Side-chain changes in a minibinder against Halieaceae 5-formyltetrahydrofolate cyclo-ligase

The surface that the binder covers on 5-formyltetrahydrofolate cyclo-ligase from Halieaceae consists mostly of loops, with some strand and helix, and mixes hydrophobic side chains with acidic ones. The structures and all effects on binding described here come from computational prediction, not from experiment.

Target sequence: MPDWHLLQRIGLYLAADGEIDPSLLAEQLLTEGKQVYLPVIQDDKTLQFGRWQGSADELIANRYGISEPRPESTRAATVTLDCICLPLVAWSETGKRLGMGGGYYDRTLADLSGPLRVGLGYEMQREDALPGDAWDVDLDFVATEAALYRCRT

Starting binder, 73 residues: SIEKFEGLSREELIKLAKKYEERLKKGDLRGFNRFVILLEFMKRGKVSEEERERLYKEMKEAMREWLERRKAQ

Predicted complex (target, then binder):
Amino acid sequence: MPDWHLLQRIGLYLAADGEIDPSLLAEQLLTEGKQVYLPVIQDDKTLQFGRWQGSADELIANRYGISEPRPESTRAATVTLDCICLPLVAWSETGKRLGMGGGYYDRTLADLSGPLRVGLGYEMQREDALPGDAWDVDLDFVATEAALYRCRT
Amino acid sequence: SIEKFEGLSREELIKLAKKYEERLKKGDLRGFNRFVILLEFMKRGKVSEEERERLYKEMKEAMREWLERRKAQ
């Protein structure tokens, strides 16, 4: 297991559409003095990340109606984050992930070996038969309400 | 999210679960995630564990069928 206490720059998301909500995790990370970043959709359908210090007034709706950090917030390239938590529809213990279909994380992480990739989900979203597409990114870990899984790929 | 379920009867909750299953069958993955939150809400006792398990199994079968159709593409 990695030493989670040493991670400093953490990518989260704002939950939508029944995704598991990382709000309490964000509050805890900020209380510990860590940096939290939220996704900002780019024109090329990749993600950058904008710093968020926990206040709703730092957020603005983008052209898709999705809340994201205001333009003046500090930006971080994805490769500079220590860890990224990803939303999902389904996950497998081998680290396969089904997302909502937009492909933003897959495009953003495609050729990166940088940040740890942690899927956040519920136990009932586990699907051992998930197929692995060539361009879908694999997860390093899955965290659920019951356990933290280290994925074996 | 969970607040929208608090005013619903047992029968309305079950009907909503079936609606989310139908959305998944039509390819709307948001149906699956919304079903997951609804099933977590049902643990609060408005729907029996037996009924909850039946809904869970039916939805998982729908997801497996969706995945099979995706593989055939």

Binder helix 3 lies against target D17, G18, V89, Y122, M124 and Q125, while helix 4 runs past target M124, E127 and L98 toward D133. Each candidate makes one mutation in the baseline, the best design so far, and a mutation is carried forward only where stated.

The first candidate, F32→M, replaces a helix 3 ring that rests against target V89 and Q125. Predicted binding is about the same. Methionine keeps only the V89 contact, and nearby contacts are both gained and lost, so a flexible hydrophobic chain seems an adequate substitute.

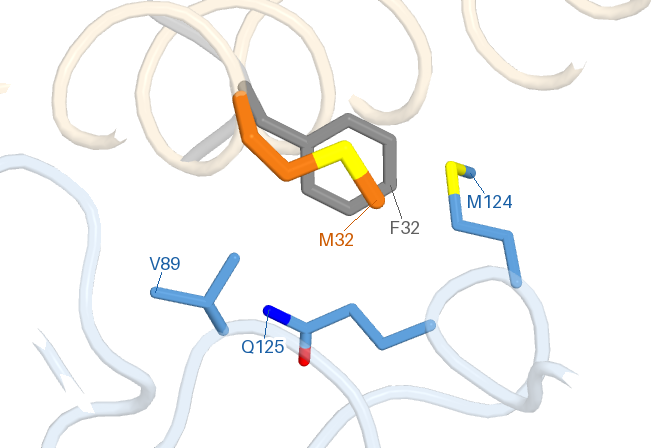
F32→M beside target V89, M124 and Q125, with the old side chain gray, the new one orange and target residues blue. In every panel, a dashed line is a polar contact in that particular model; only those that persist from model to model count as bonds in the text.

R70→E reverses the charge of a helix 4 residue that forms a salt bridge with target D133. The candidate ranks about level with the baseline. Glutamate finds no lasting partner, which suggests that this bridge contributes little.

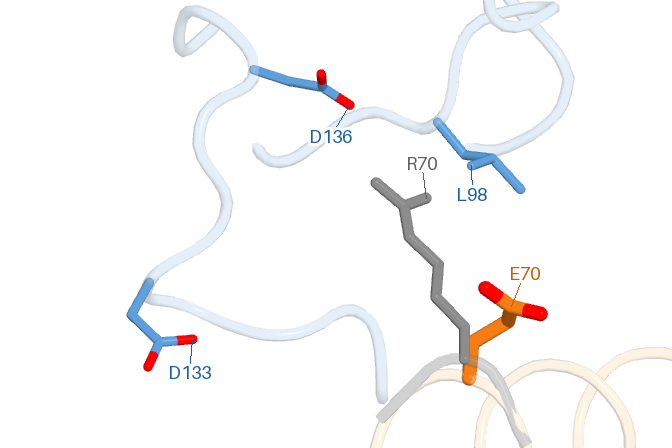
R70→E with target L98, D133 and D136.

K60→R alters a helix 4 lysine that hydrogen-bonds to the backbone of target M124 and R126 and pairs with target E127. The result is a poorer predicted binder. Arginine retains the R126 and E127 interactions but not the M124 bond, and binder M63 loses touch with target E127. Its broad, flat tip may fit less well than the compact amine of lysine.

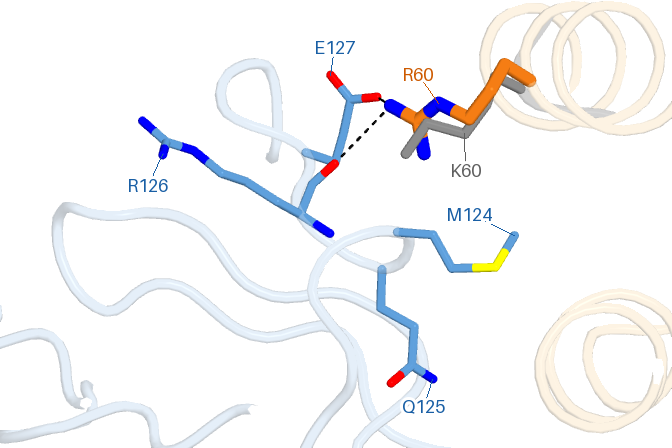
K60→R with target M124, Q125, R126 and E127.

K60→Y puts an aromatic ring in place of the same lysine, with its backbone bonds and salt bridge. By the model, this candidate is far less likely to bind. No reliable bound arrangement emerges, so new contacts cannot be described, though a bulky, neutral ring is unlikely to reproduce those of lysine.

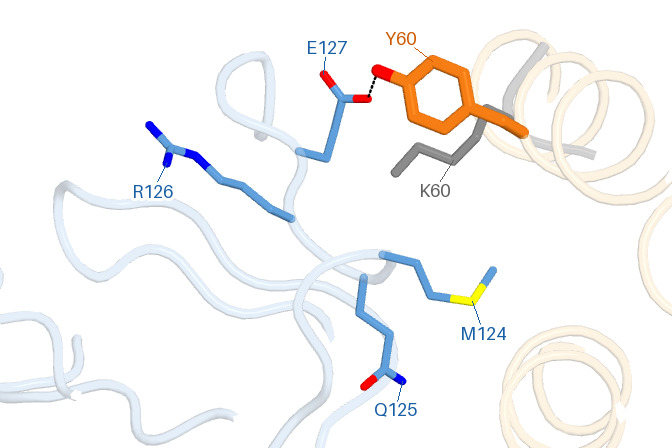
K60→Y beside target residues M124 to E127.

N33→T changes a helix 3 asparagine that touches target G18 and V89 and hydrogen-bonds to Q125 and the L88 backbone. The mutation is predicted to boost binding and joins the baseline. Threonine still touches G18 and V89 but bonds to the backbone of target D17 instead. Its hydroxyl and methyl groups may suit a site that offers both loop backbone and hydrophobic surface.

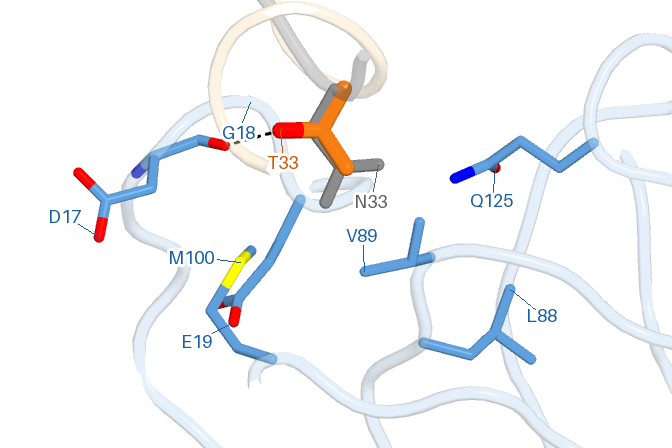
N33→T among target D17, G18, L88, V89 and Q125.

L39→Y enlarges a helix 3 side chain lying against target M124. This candidate ranks higher and becomes the baseline. Tyrosine has the same partner, so the gain may reflect the favorable way aromatic rings can sit against methionine.

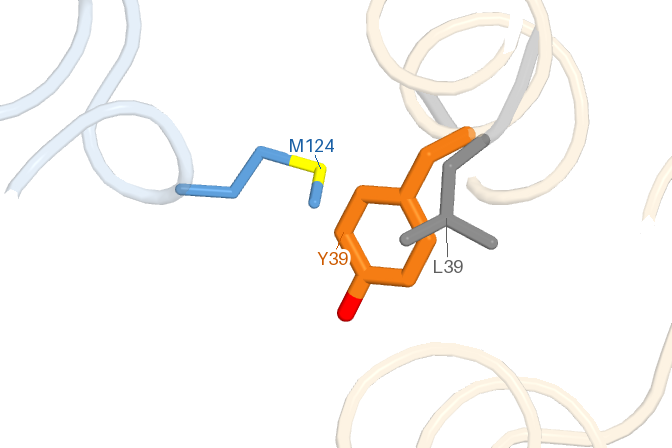
L39→Y next to target M124.

K60→R is now made alongside T33 and Y39, where the lysine still engages target E127 and the M124 and R126 backbone. It is predicted to destabilize the complex severely. Arginine keeps only the salt bridge. Both arginine candidates preserve the charge yet lose backbone bonding, implying that charge alone is not enough here.

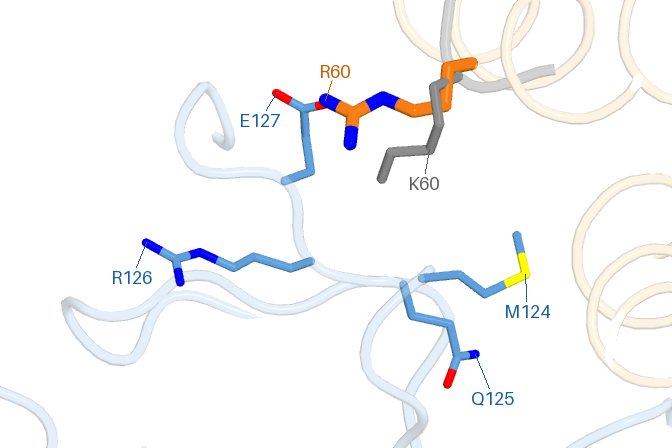
K60→R and the target segment from M124 to E127.

F32→Y adds a hydroxyl to a ring that now contacts target V89, M124 and Q125. The ranking hardly moves. Tyrosine keeps V89 and M124, loses Q125 and bonds to the M124 backbone, while binder K4 pairs with target D17. The new polar interactions may only repay the cost of displacing water.

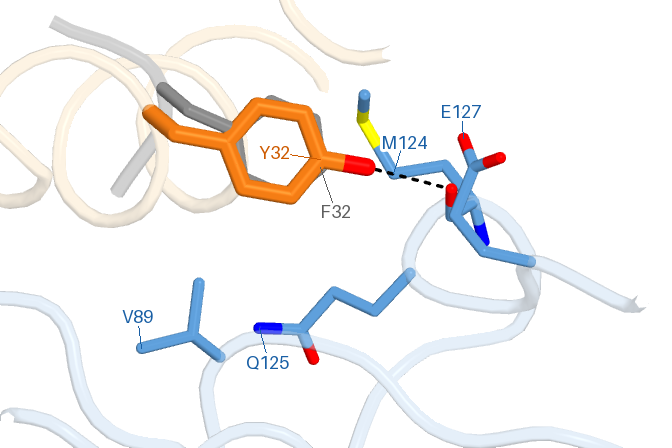
F32→Y with target V89, M124, Q125 and E127.

E40→M removes a helix 3 glutamate that touches target Y122 and lies near the similarly charged target E145. The model finds this candidate less likely to bind. Methionine maintains the Y122 contact, but binder K43 loses its salt bridge to E145. That loss may outweigh any relief from repulsion.

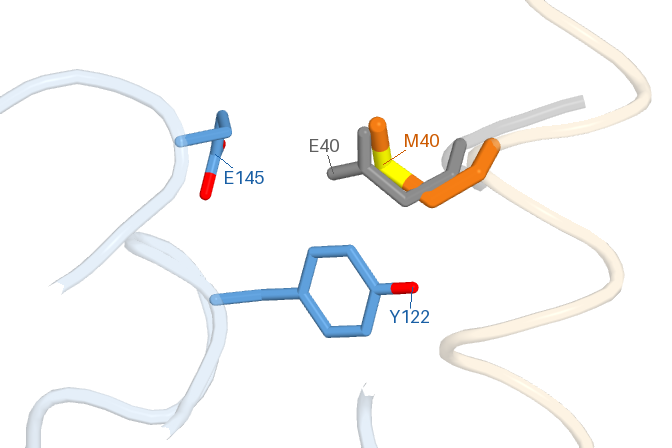
E40→M with target Y122 and E145.

V36→A trims a helix 3 valine set against target Y122, M124 and Q125. The candidate is a better predicted binder, and A36 joins T33 and Y39 in the baseline. Alanine reaches the same residues. It may let the helix settle closer, and it generally favors helical structure more than valine does.

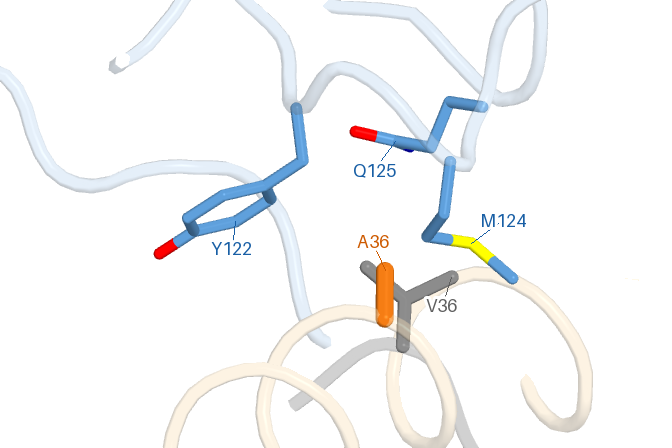
V36→A facing target Y122, M124 and Q125.

R23→K exchanges basic residues at a helix 2 position with no persistent target contact. Predicted binding is essentially unchanged. Lysine also stays clear of the target, and although binder R30 and T33 lose their contacts with target D17, these appear dispensable here.

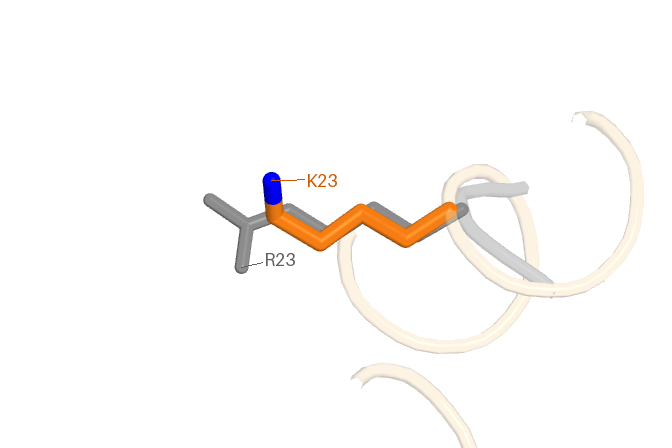
R23→K, with no target residue near enough to be drawn.

L67→K introduces a charge where a helix 4 leucine meets target E127 and L130. The mutation is predicted to diminish binding. Lysine pairs with E127, bonds to the target D128 backbone and touches target P131, as binder R70 now does too. However, the L130 contact disappears, as do the salt bridges from binder R64 and R70 to target E127 and D133, respectively. The lysine probably competes with an existing pair while giving up hydrophobic contact.

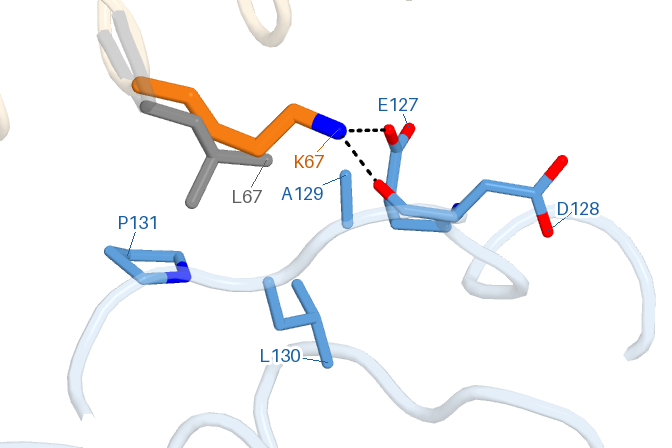
L67→K along target residues E127 to P131.

Y56→K replaces a helix 4 ring that contacts target M124. The candidate is about as likely to bind as the baseline, by the model. Lysine still touches M124, presumably through its hydrocarbon stem, and binder K60 adds contact there. Binder R34 also meets target D17 as R30 and T33 release it.

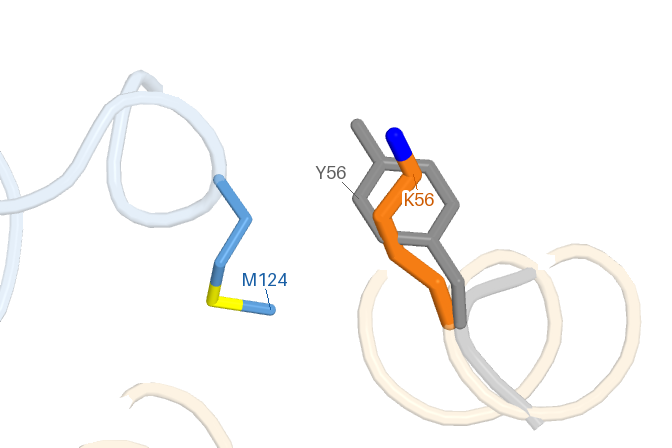
Y56→K next to target M124.

F32→S substitutes a small polar residue for the ring that meets target V89, M124 and Q125. This candidate ranks far lower. Serine only grazes V89. Since methionine and tyrosine are both tolerated, the position appears to need nonpolar bulk more than phenylalanine in particular.

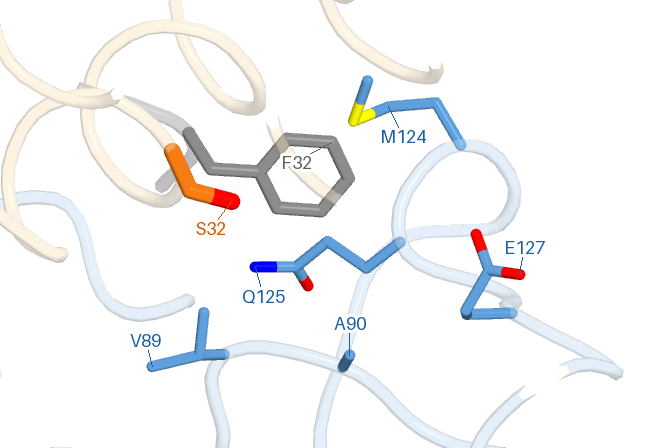
F32→S with target V89, A90, M124, Q125 and E127.

K57→R alters a helix 4 residue that has no regular partner on the target. Predicted binding stays much as it was. Arginine gains no partner either, consistent with a position outside the interface.

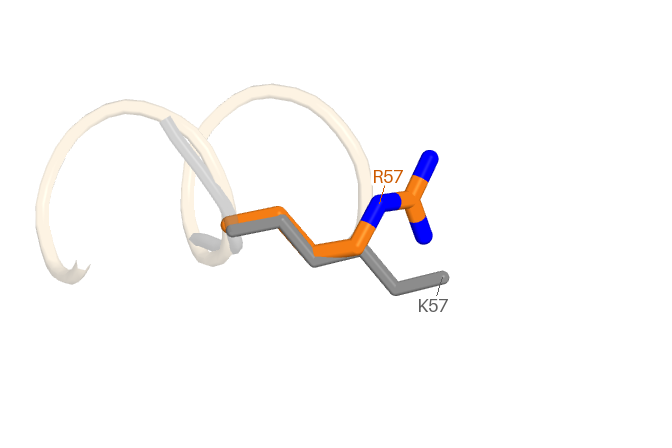
K57→R, with no target residue within drawing range.

W66→R removes a helix 4 tryptophan that lies against target L98. The result is a much poorer predicted binder. Arginine makes no sustained target contact, binder R30 leaves target M100, and binder R70 loses its bridge to target D133. The large ring probably covers L98 and steadies this end of the helix in a way a charged chain cannot.

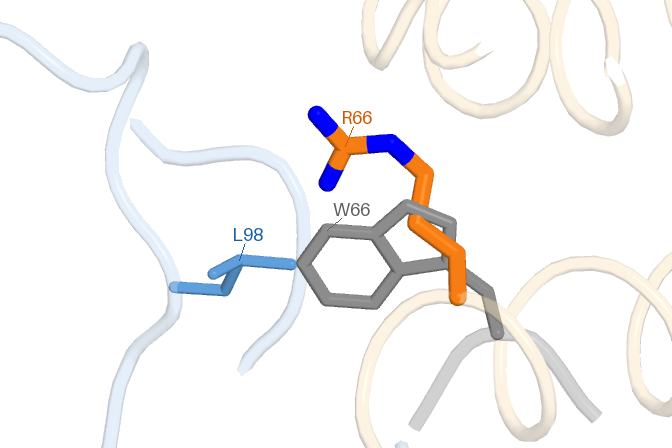
W66→R beside target L98.

R70→K shortens the residue paired with target D133 while preserving its charge. The candidate ranks alongside the baseline. Lysine gives up the bridge and touches target W135, again suggesting that the D133 pairing is optional.

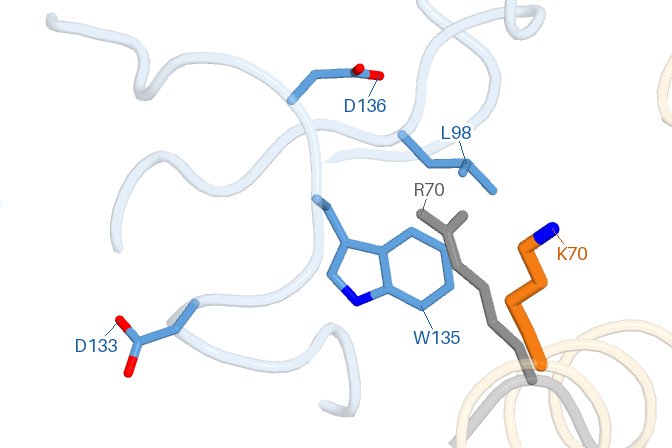
R70→K with target L98, D133, W135 and D136.

R34→M neutralizes a helix 3 arginine that, in this baseline, only brushes target D17 and G18. No appreciable change in binding is predicted. Methionine rests against D17, where a nonpolar chain probably gains little from an acidic neighbor.

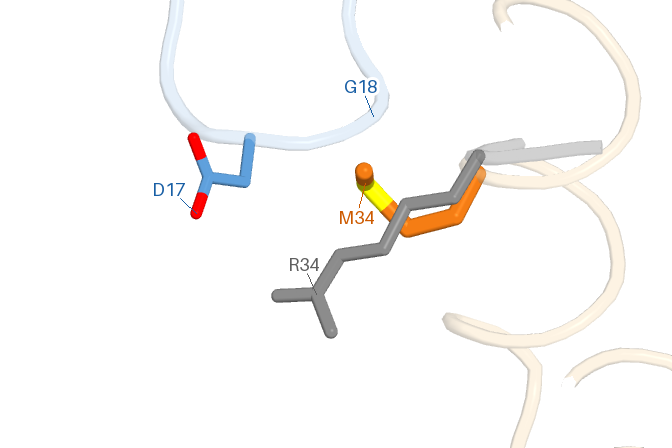
R34→M near target D17 and G18.

The best design overall is N33→T + L39→Y + V36→A, with every mutation in helix 3. It ranks far higher than the starting binder, and its interface is predicted with confidence.

Final binder sequence: SIEKFEGLSREELIKLAKKYEERLKKGDLRGFTRFAILYEFMKRGKVSEEERERLYKEMKEAMREWLERRKAQ

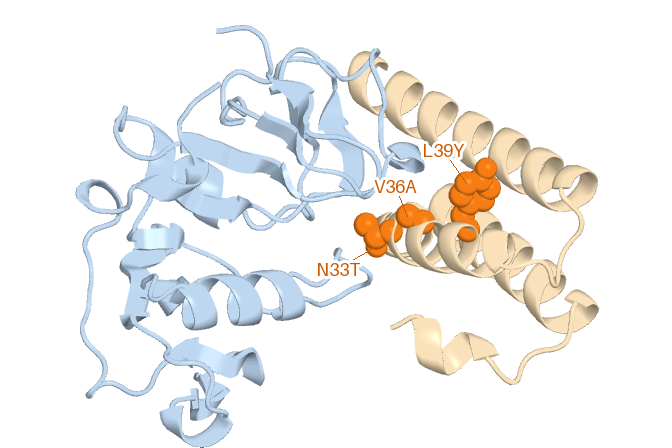
The final complex, with the target pale blue, the binder pale orange and the side chains changed by N33→T + L39→Y + V36→A as orange spheres.

The predictions favor a binder whose helix 3 fits closely over target V89, Y122, M124 and Q125. That means a large, mostly nonpolar residue at binder position 32, threonine at 33 beside target G18 and V89, a small alanine at 36, and tyrosine at 39 against target M124. On helix 4, they favor lysine at 60 to engage both the target backbone and E127, tryptophan at 66 over target L98, and leucine at 67 against target L130. Binder positions 23, 34, 56, 57 and 70 tolerate the substitutions tried.

The changes to avoid, by the model, are a small polar residue at 32, arginine or tyrosine at 60, and a positive charge in place of the hydrophobic residues at 66 or 67. Glutamate is also preferred to methionine at 40, despite the nearby target E145, so an apparent charge conflict is best judged together with the interactions around it.